Stepwise replacements in an antibody Fv against a TfoX N-terminal domain

A phenylalanine on a loop, between a methionine and a glycine, is the landmark of this site on a bacterial TfoX N-terminal domain-containing protein. All structures and changes in binding here are computed, and none is confirmed by measurement.

Target: MKTPASSNRPRPDPEFPAWVCEQLAELPALKSRPMFGAHGLYSGETFFGIVWQGTLYFRTSPATVADYDAADAGWFQPNPQQALKTYREVPTKVLDHRATLVAWARRALVS

Starting Fv: VH: EVQLQQSGAELVKPGASVKLSCTASGFSIYSYGMHWVKQRPEQGLEWIGRIDLRDRDLKYDPKFQGKATITADTSSNSAYLQLSSLTSEDTAVYYCSREQFVVGLDYWGQGTLVTVSA VL: DIQMTQSPSSLSASLGGKVTITCKASQDIYEFLAWYQHKPGKGPRLLIHYASFLQPGIPSRFSGSGSGRDYSFSISNLEPEDIATYYCLQILDSFTFGGGTKLEIK

Predicted structure:
Amino acid sequence: MKTPASSNRPRPDPEFPAWVCEQLAELPALKSRPMFGAHGLYSGETFFGIVWQGTLYFRTSPATVADYDAADAGWFQPNPQQALKTYREVPTKVLDHRATLVAWARRALVS
Amino acid sequence: EVQLQQSGAELVKPGASVKLSCTASGFSIYSYGMHWVKQRPEQGLEWIGRIDLRDRDLKYDPKFQGKATITADTSSNSAYLQLSSLTSEDTAVYYCSREQFVVGLDYWGQGTLVTVSA
Amino acid sequence: DIQMTQSPSSLSASLGGKVTITCKASQDIYEFLAWYQHKPGKGPRLLIHYASFLQPGIPSRFSGSGSGRDYSFSISNLEPEDIATYYCLQILDSFTFGGGTKLEIK
């Protein structure tokens, strides 16, 4: 079983949310909104991702979840008792390539 | 163990201001969002706003812009709600609450009754 | 701003029965919704978060469901202690309460 993301992770690079938004700037009406300790990502009115404690999570669907499983991506787990399994950690290899990251974000938008 | 203790009831005159306090124990207000909620007699709950000290974020429902001022002080582990230019519409119980990320408002104070009367 | 329309505004039911309360959001809120019980003289009590996750210590006869804009909350096996007003709260952005549902038991 894939280890869920934990609220005990070390405090991340404070510029990571801004960096994510820069990478995704070509998405229509990209916005980042605070969610207490996190940032919600929107394209227009469509919520598609979360940045929390230095980790980027995208909302998944039946059409996309297999790619996250193949990368052993963790779940978004804001507390020890519950994981929001619809949101999966974006793999490092995806983060390292802007075009791939944008493609994965667009798939999160259409779910 | 987590507790939010609110200041006592207030009887105030129209046009005055009042400052309500909410003291946390069992957690640091630096680590959780602190919210204020209003309930007028026989009415529902209305979200006023929140303060997030870690992200330096302060947000109000548009209905309370100019009416409410939310502040906090980590040294006393307390959040505050100031209401200005009081009218009879401000007569209500005011609750403070803690936000747990994703969960919502998980712990609440006992409420402070504010009565605005000439 | 996200509007929350809660129905019904009041309802009356028999002990041991089941009731269902709904909230409709003006836009998708992606299950970022909580349900509260509020009794006079006390602060509200969180029952359910993220649409369906039961809070520790809350009896399993309370349940929540929904997605998108449409959310439901149910109480089965109604007990006298369930007399209260119930509220939904969207927590996606700039928190918004539903109008509330006053529950009475006959």

Numbering is sequential along each chain. Binder residues carry VH or VL, and unprefixed residues, such as that phenylalanine, F36, are the target's. Each step is compared with the template, the best design so far.

Step 1 makes F to Y at position 101 and V to T at 103 in VH CDR3, with Y to F at 30 in VL CDR1. The variant is expected to fall short of the template in binding. VH Y101 keeps M35, A38 and F76 but loses W52 and P78. VH T103 hydrogen-bonds to Q82, where valine grazed N79. VL F30 still packs on F47 and R59, but without a hydroxyl it loses the bond to the F47 backbone, a plausible cost.

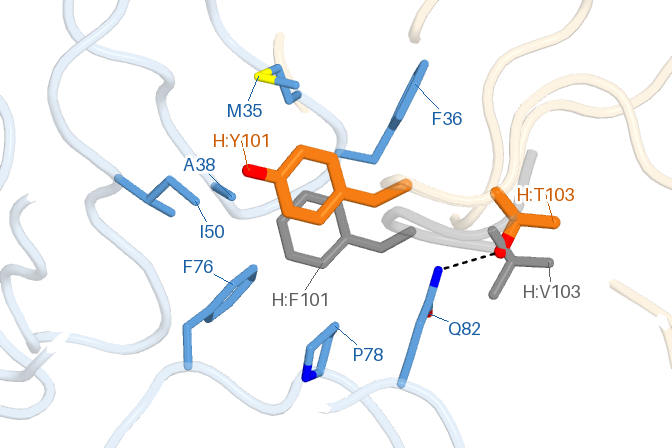
VH F to Y at 101 and V to T at 103 near M35, F76 and Q82, with old side chains gray, new ones orange and target residues blue. Dashes in these pictures mark polar contacts in a single prediction; the text goes by what most predictions agree on, which may be fewer bonds.

Step 2 makes S to R at position 31 in VH CDR1, D to Y at 52 in VH CDR2 and F to M at 53 in VL CDR2. Predicted affinity is about maintained, and the template stays. VH Y52 extends the aspartate's contact with F36 to P34 and M35, while VL M53 keeps Q82 but loses L84. Gain and loss may cancel. VH R31, like serine, only brushes F36.

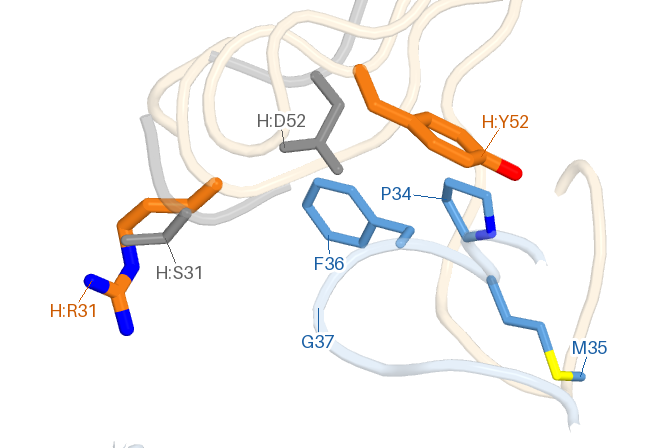
VH D to Y at 52 and S to R at 31 beside P34, M35 and F36.

Step 3, D to S at position 57 in VH CDR2 with L to I at 92 in VL CDR3, is computed to be roughly neutral and is not kept. VH S57 leaves P34, VL I92 holds F47 but drops Y42, and VH D55 loses its bond to the G37 backbone. These contacts appear dispensable here.

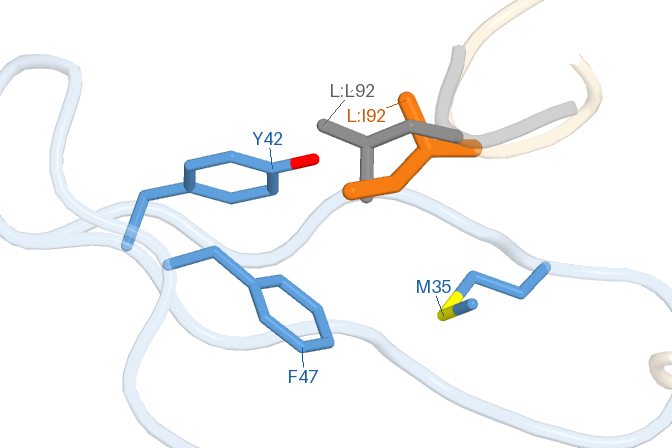
VL L to I at 92 with M35, Y42 and F47.

Given G to V at position 33 in VH CDR1 and L to P at VL 92, step 4 is expected to bind far more weakly. No reliable pose emerges, so explanations are tentative. Valine may crowd F36, which the glycine just touches, and proline may distort the loop that rests on Y42 and F47.

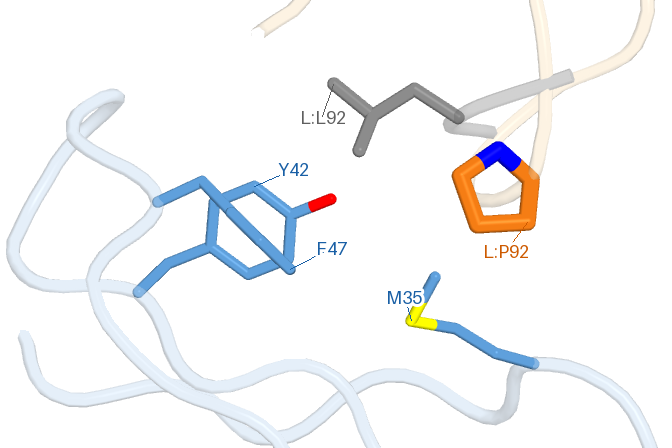
VL L to P at 92, laid onto the template's pose, with M35, Y42 and F47.

Step 5 makes D to W at position 93 in VL CDR3. Predicted affinity drops sharply. The tryptophan spreads over K31, S32, R33 and Y42 but gives up the aspartate's salt bridge to R33. Although VH E99 picks up that arginine, VH CDR3 loses P78 and VL Y30 loses its backbone bond. A broad ring seems a poor substitute for a well-placed charge.

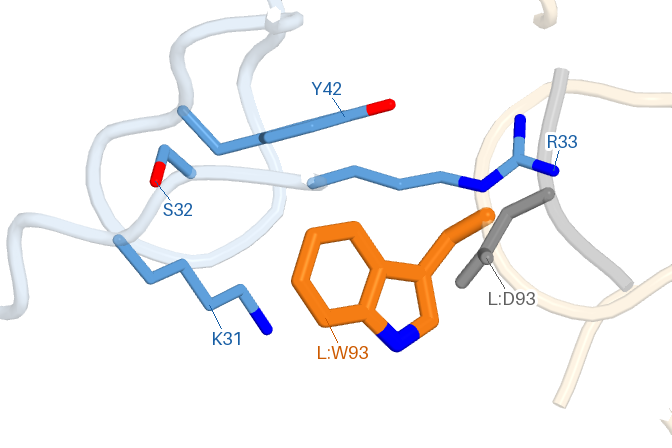
VL D to W at 93 with K31, S32, R33 and Y42.

Step 6 combines S to W at VH 31, G to D at VH 33 and Y to W at position 50 in VL CDR2, and is modelled as strongly unfavorable. The complex cannot be placed with confidence. Both VH replacements add bulk where small residues skim F36, and VL W50 enlarges a ring that lies on L84. Crowding at either site is possible.

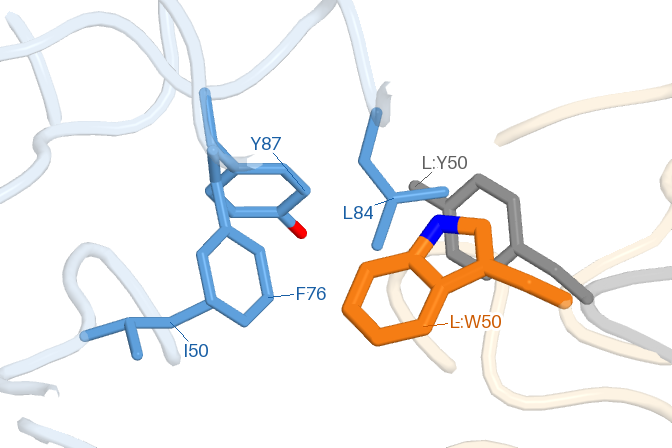
VL Y to W at 50 with I50, F76, L84 and Y87.

With Y to R at position 30 and F to I at 32 in VL CDR1, step 7 is expected to fall far below the template in binding. Its pose is uncertain. In the template both rings lie on F47, with VL F32 also on M35. Removing them probably strips that hydrophobic patch of its cover, and the arginine brings positive charge toward R59.

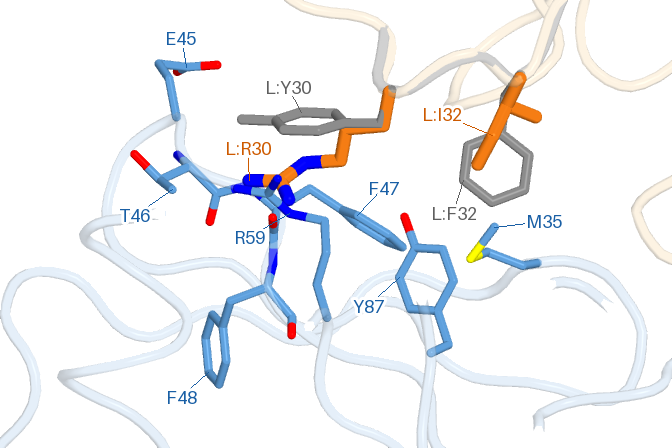
VL Y to R at 30 and F to I at 32, laid onto the template's pose, with M35, F47 and R59.

Step 8 makes F to I at VH 101, V to E at VH 103 and S to D at position 52 in VL CDR2. Predicted affinity increases, and this variant becomes the template. VH I101 packs on W52 and P78, giving up the ring's contacts with M35, A38 and F76. VH E103 turns a glancing contact with N79 into a hydrogen bond, and VH Y32 gains F36. VL 52 has no steady contact before or after. A compact hydrophobe and a polar partner for the amide may fit better, but neither is tested alone.

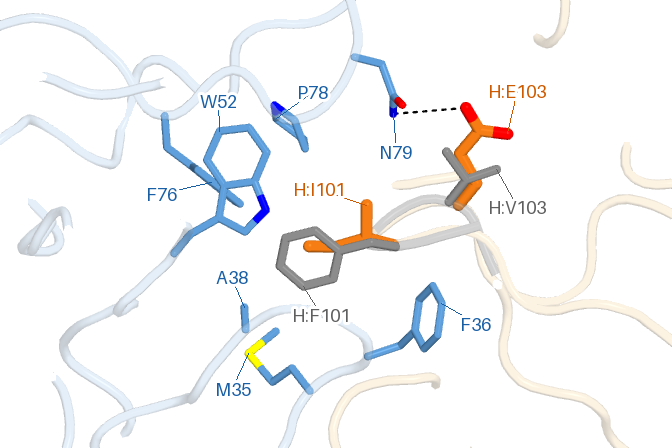
VH F to I at 101 and V to E at 103 with W52, P78 and N79.

Step 9, R to K at position 54 in VH CDR2, is computed to be favorable and is carried forward. The arginine grazes G37, whereas lysine makes no lasting contact. VH D57 now rests on P34, but the contacts do not really explain the gain.

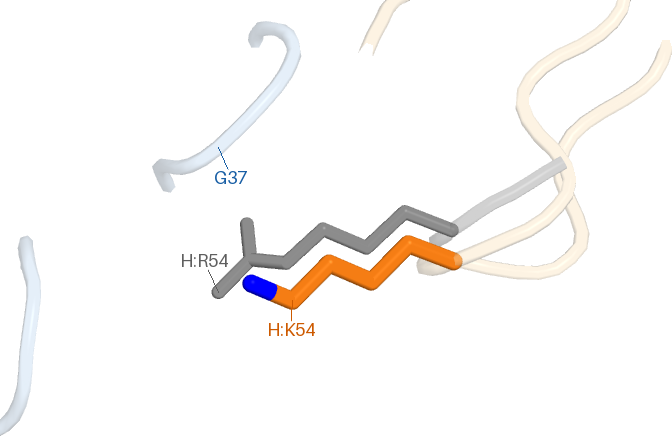
VH R to K at 54 near G37.

Given Q to G at position 100 in VH CDR3, step 10 is expected to bind less well than the template. Glutamine has no steady contact, and glycine scarcely reaches F36. Around it, VH E99 bonds to the F36 backbone and VH V102 trades L84 for F36, while VH Y32 and VH D52 lose that ring. The loop seems to settle less usefully with these neighbors.

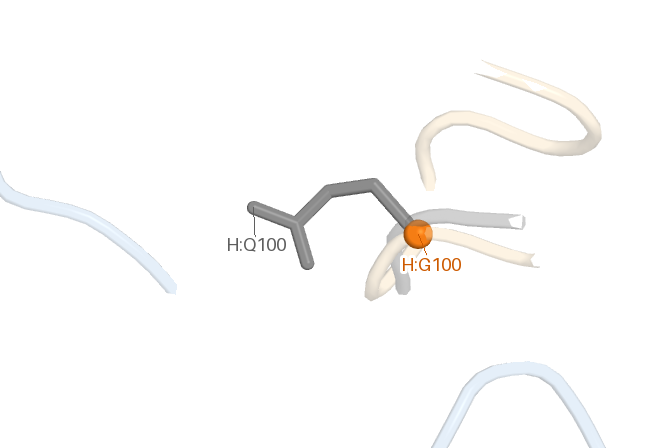
VH Q to G at 100, with no target residue close enough to draw.

Step 11 makes D to F at position 55 in VH CDR2, V to F at 102 in VH CDR3 and Y to Q at VL 30. Predicted affinity decreases steeply, and no dependable pose is found. Phenylalanine cannot make VH D55's side-chain bond to the G37 backbone, and may be too large for the valine's place among F76, P78 and L84. Glutamine removes a ring from F47. Any of these could be responsible.

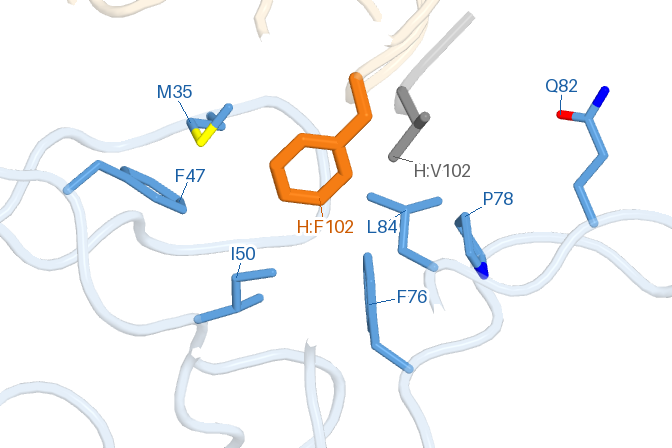
VH V to F at 102 with F76, P78 and L84.

Step 12 brings E to Y at position 99 in VH CDR3, Y to F at VL 50 and D to P at VL 93, and is modelled as highly unfavorable. VH Y99 and VL F50 keep their predecessors' packing on F36 and L84. VL P93 touches R33 but cannot pair with its charge, and VH R50 and VH D57 lose P34. As in step 5, the missing salt bridge is a likely contributor.

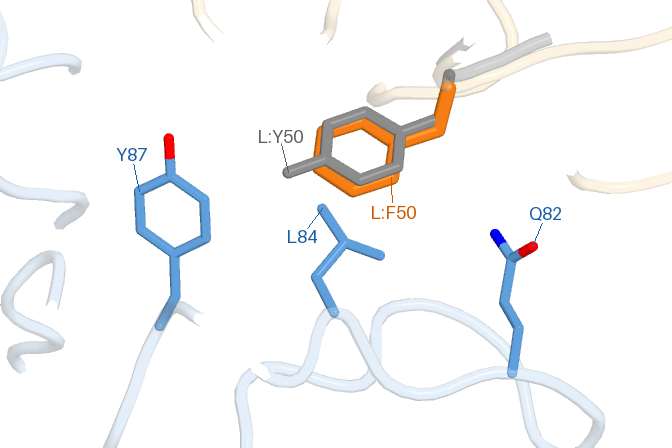
VL Y to F at 50 with Q82, L84 and Y87.

With D to Q at VH 57, F to L at VL 32 and L to F at VL 92, step 13 is expected to trail the template widely in binding. No trustworthy pose results. VH D57 meets P34 in the template, VL L92 meets F47, and VL F32 spans M35, F47 and L84. As in step 7, an aliphatic side chain may fail to stand in for that ring, though the other replacements could matter too.

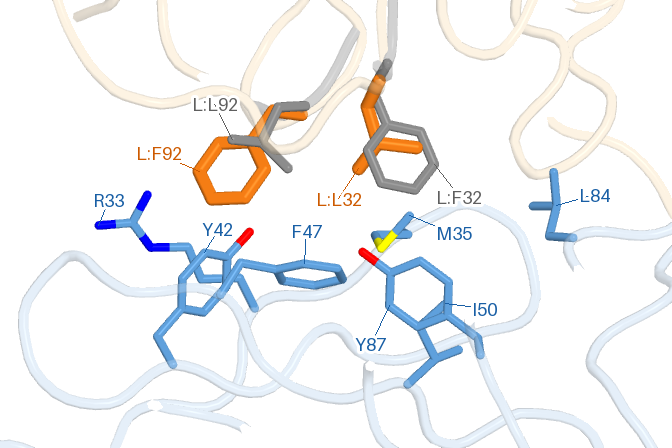
VL F to L at 32 and L to F at 92 with M35, F47 and L84.

Step 14 makes R to K at position 50 in VH CDR2, E to D at VH 103 and F to H at VL 53. Predicted affinity is much lower. VH K50 loses the arginine's bond to the P34 backbone and makes no stable contact. VH D103 bonds to Q82 rather than lying near N79, and VL H53 trades packing on Q82 for a bond to the A83 backbone. The new polar contacts apparently do not repay the lost reach and packing.

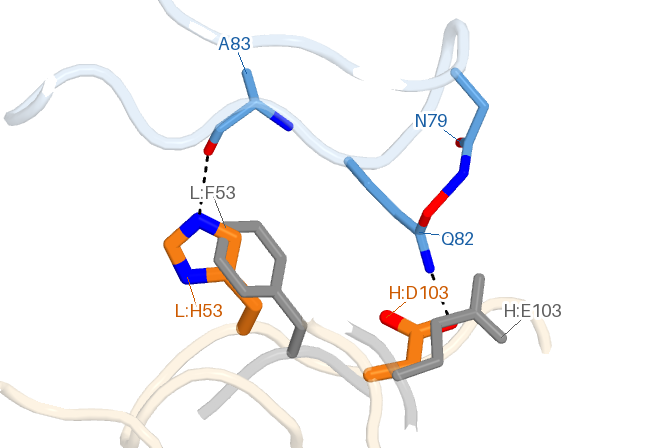
VL F to H at 53 and VH E to D at 103 with N79, Q82 and A83.

Step 15 pairs E to S at VH 99 with Q to G at VH 100. It is computed to be favorable and becomes the template. Both small residues only skim F36, which the glutamate packed against. VH H35 and VH R50 now pack on that ring and VH D52 bonds to its backbone, while VH Y32 loses F36, VH R50 its P34 bond and VH V102 its F76 contact. Only the serine separates this variant from step 10, so it makes the difference beside glycine, perhaps by letting F36 sit deeper.

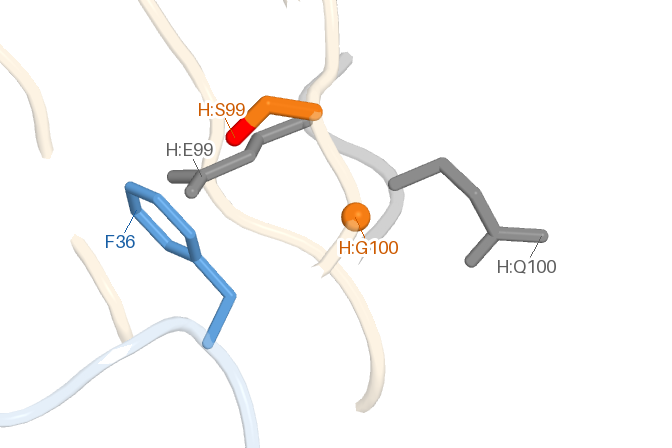
VH E to S at 99 and Q to G at 100 beside F36.

Given Y to N at VL 50 and F to D at VL 53, step 16 is expected to bind far less tightly. VL N50 still meets L84, but VL D53 gives up the ring's packing on Q81 and Q82 and only grazes A83. VH H35 also loses F36. Small polar side chains probably cover this loop too thinly.

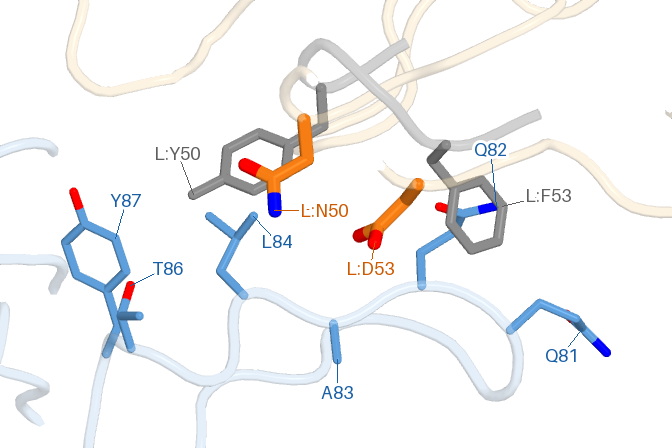
VL Y to N at 50 and F to D at 53 with Q81, Q82, A83 and L84.

Step 17 makes L to R at VL 92. Predicted affinity decreases. The arginine forms a salt bridge with E45, but abandons the leucine's packing on F47 and sits near the like-charged R33, which together seem to outweigh it.

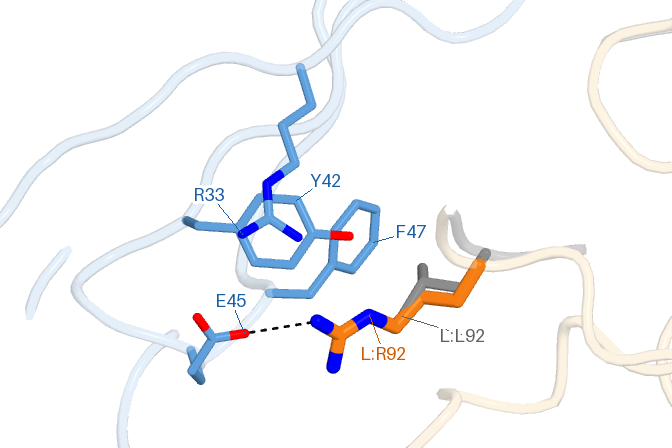
VL L to R at 92 with R33, E45 and F47.

The best design is that of step 15, with a confidently modelled interface and far better predicted binding than the start. It carries VH K54, S99, G100, I101 and E103, and VL D52.

Final Fv: VH: EVQLQQSGAELVKPGASVKLSCTASGFSIYSYGMHWVKQRPEQGLEWIGRIDLKDRDLKYDPKFQGKATITADTSSNSAYLQLSSLTSEDTAVYYCSRSGIVEGLDYWGQGTLVTVSA VL: DIQMTQSPSSLSASLGGKVTITCKASQDIYEFLAWYQHKPGKGPRLLIHYADFLQPGIPSRFSGSGSGRDYSFSISNLEPEDIATYYCLQILDSFTFGGGTKLEIK

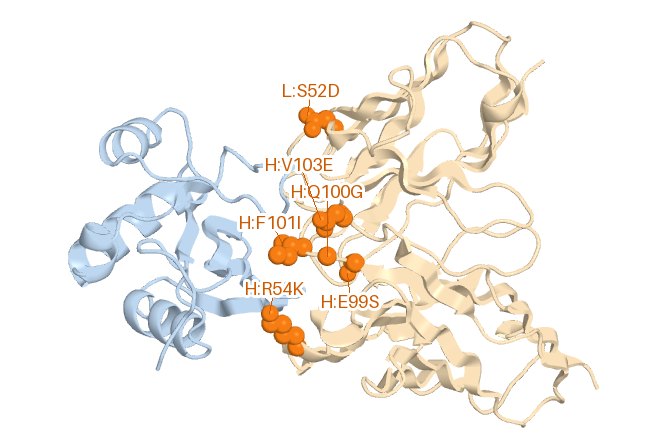
The final complex, target pale blue and binder pale orange, with side chains that differ from the start as orange spheres.

The predictions favor room for F36: small residues at VH 99 and 100 together, probably glycine at VH 33, VH H35 and VH R50 against the ring, and aspartates at VH 52 and 55 bonding to the loop's backbone. They favor compact hydrophobes at VH 101 and 102 for W52, F76, P78 and L84, with VH E103 reaching N79. On VL they favor an acid at 93 for R33, aromatics at 30 and 32 and an aliphatic side chain at 92 around F47, and rings at 50 and 53 along Q81 to L84. Many of these preferences rest on combined replacements. They argue against removing the acid facing R33, placing positive charge beside it, stripping the VL rings, or using glycine at VH 100 while glutamate remains at VH 99.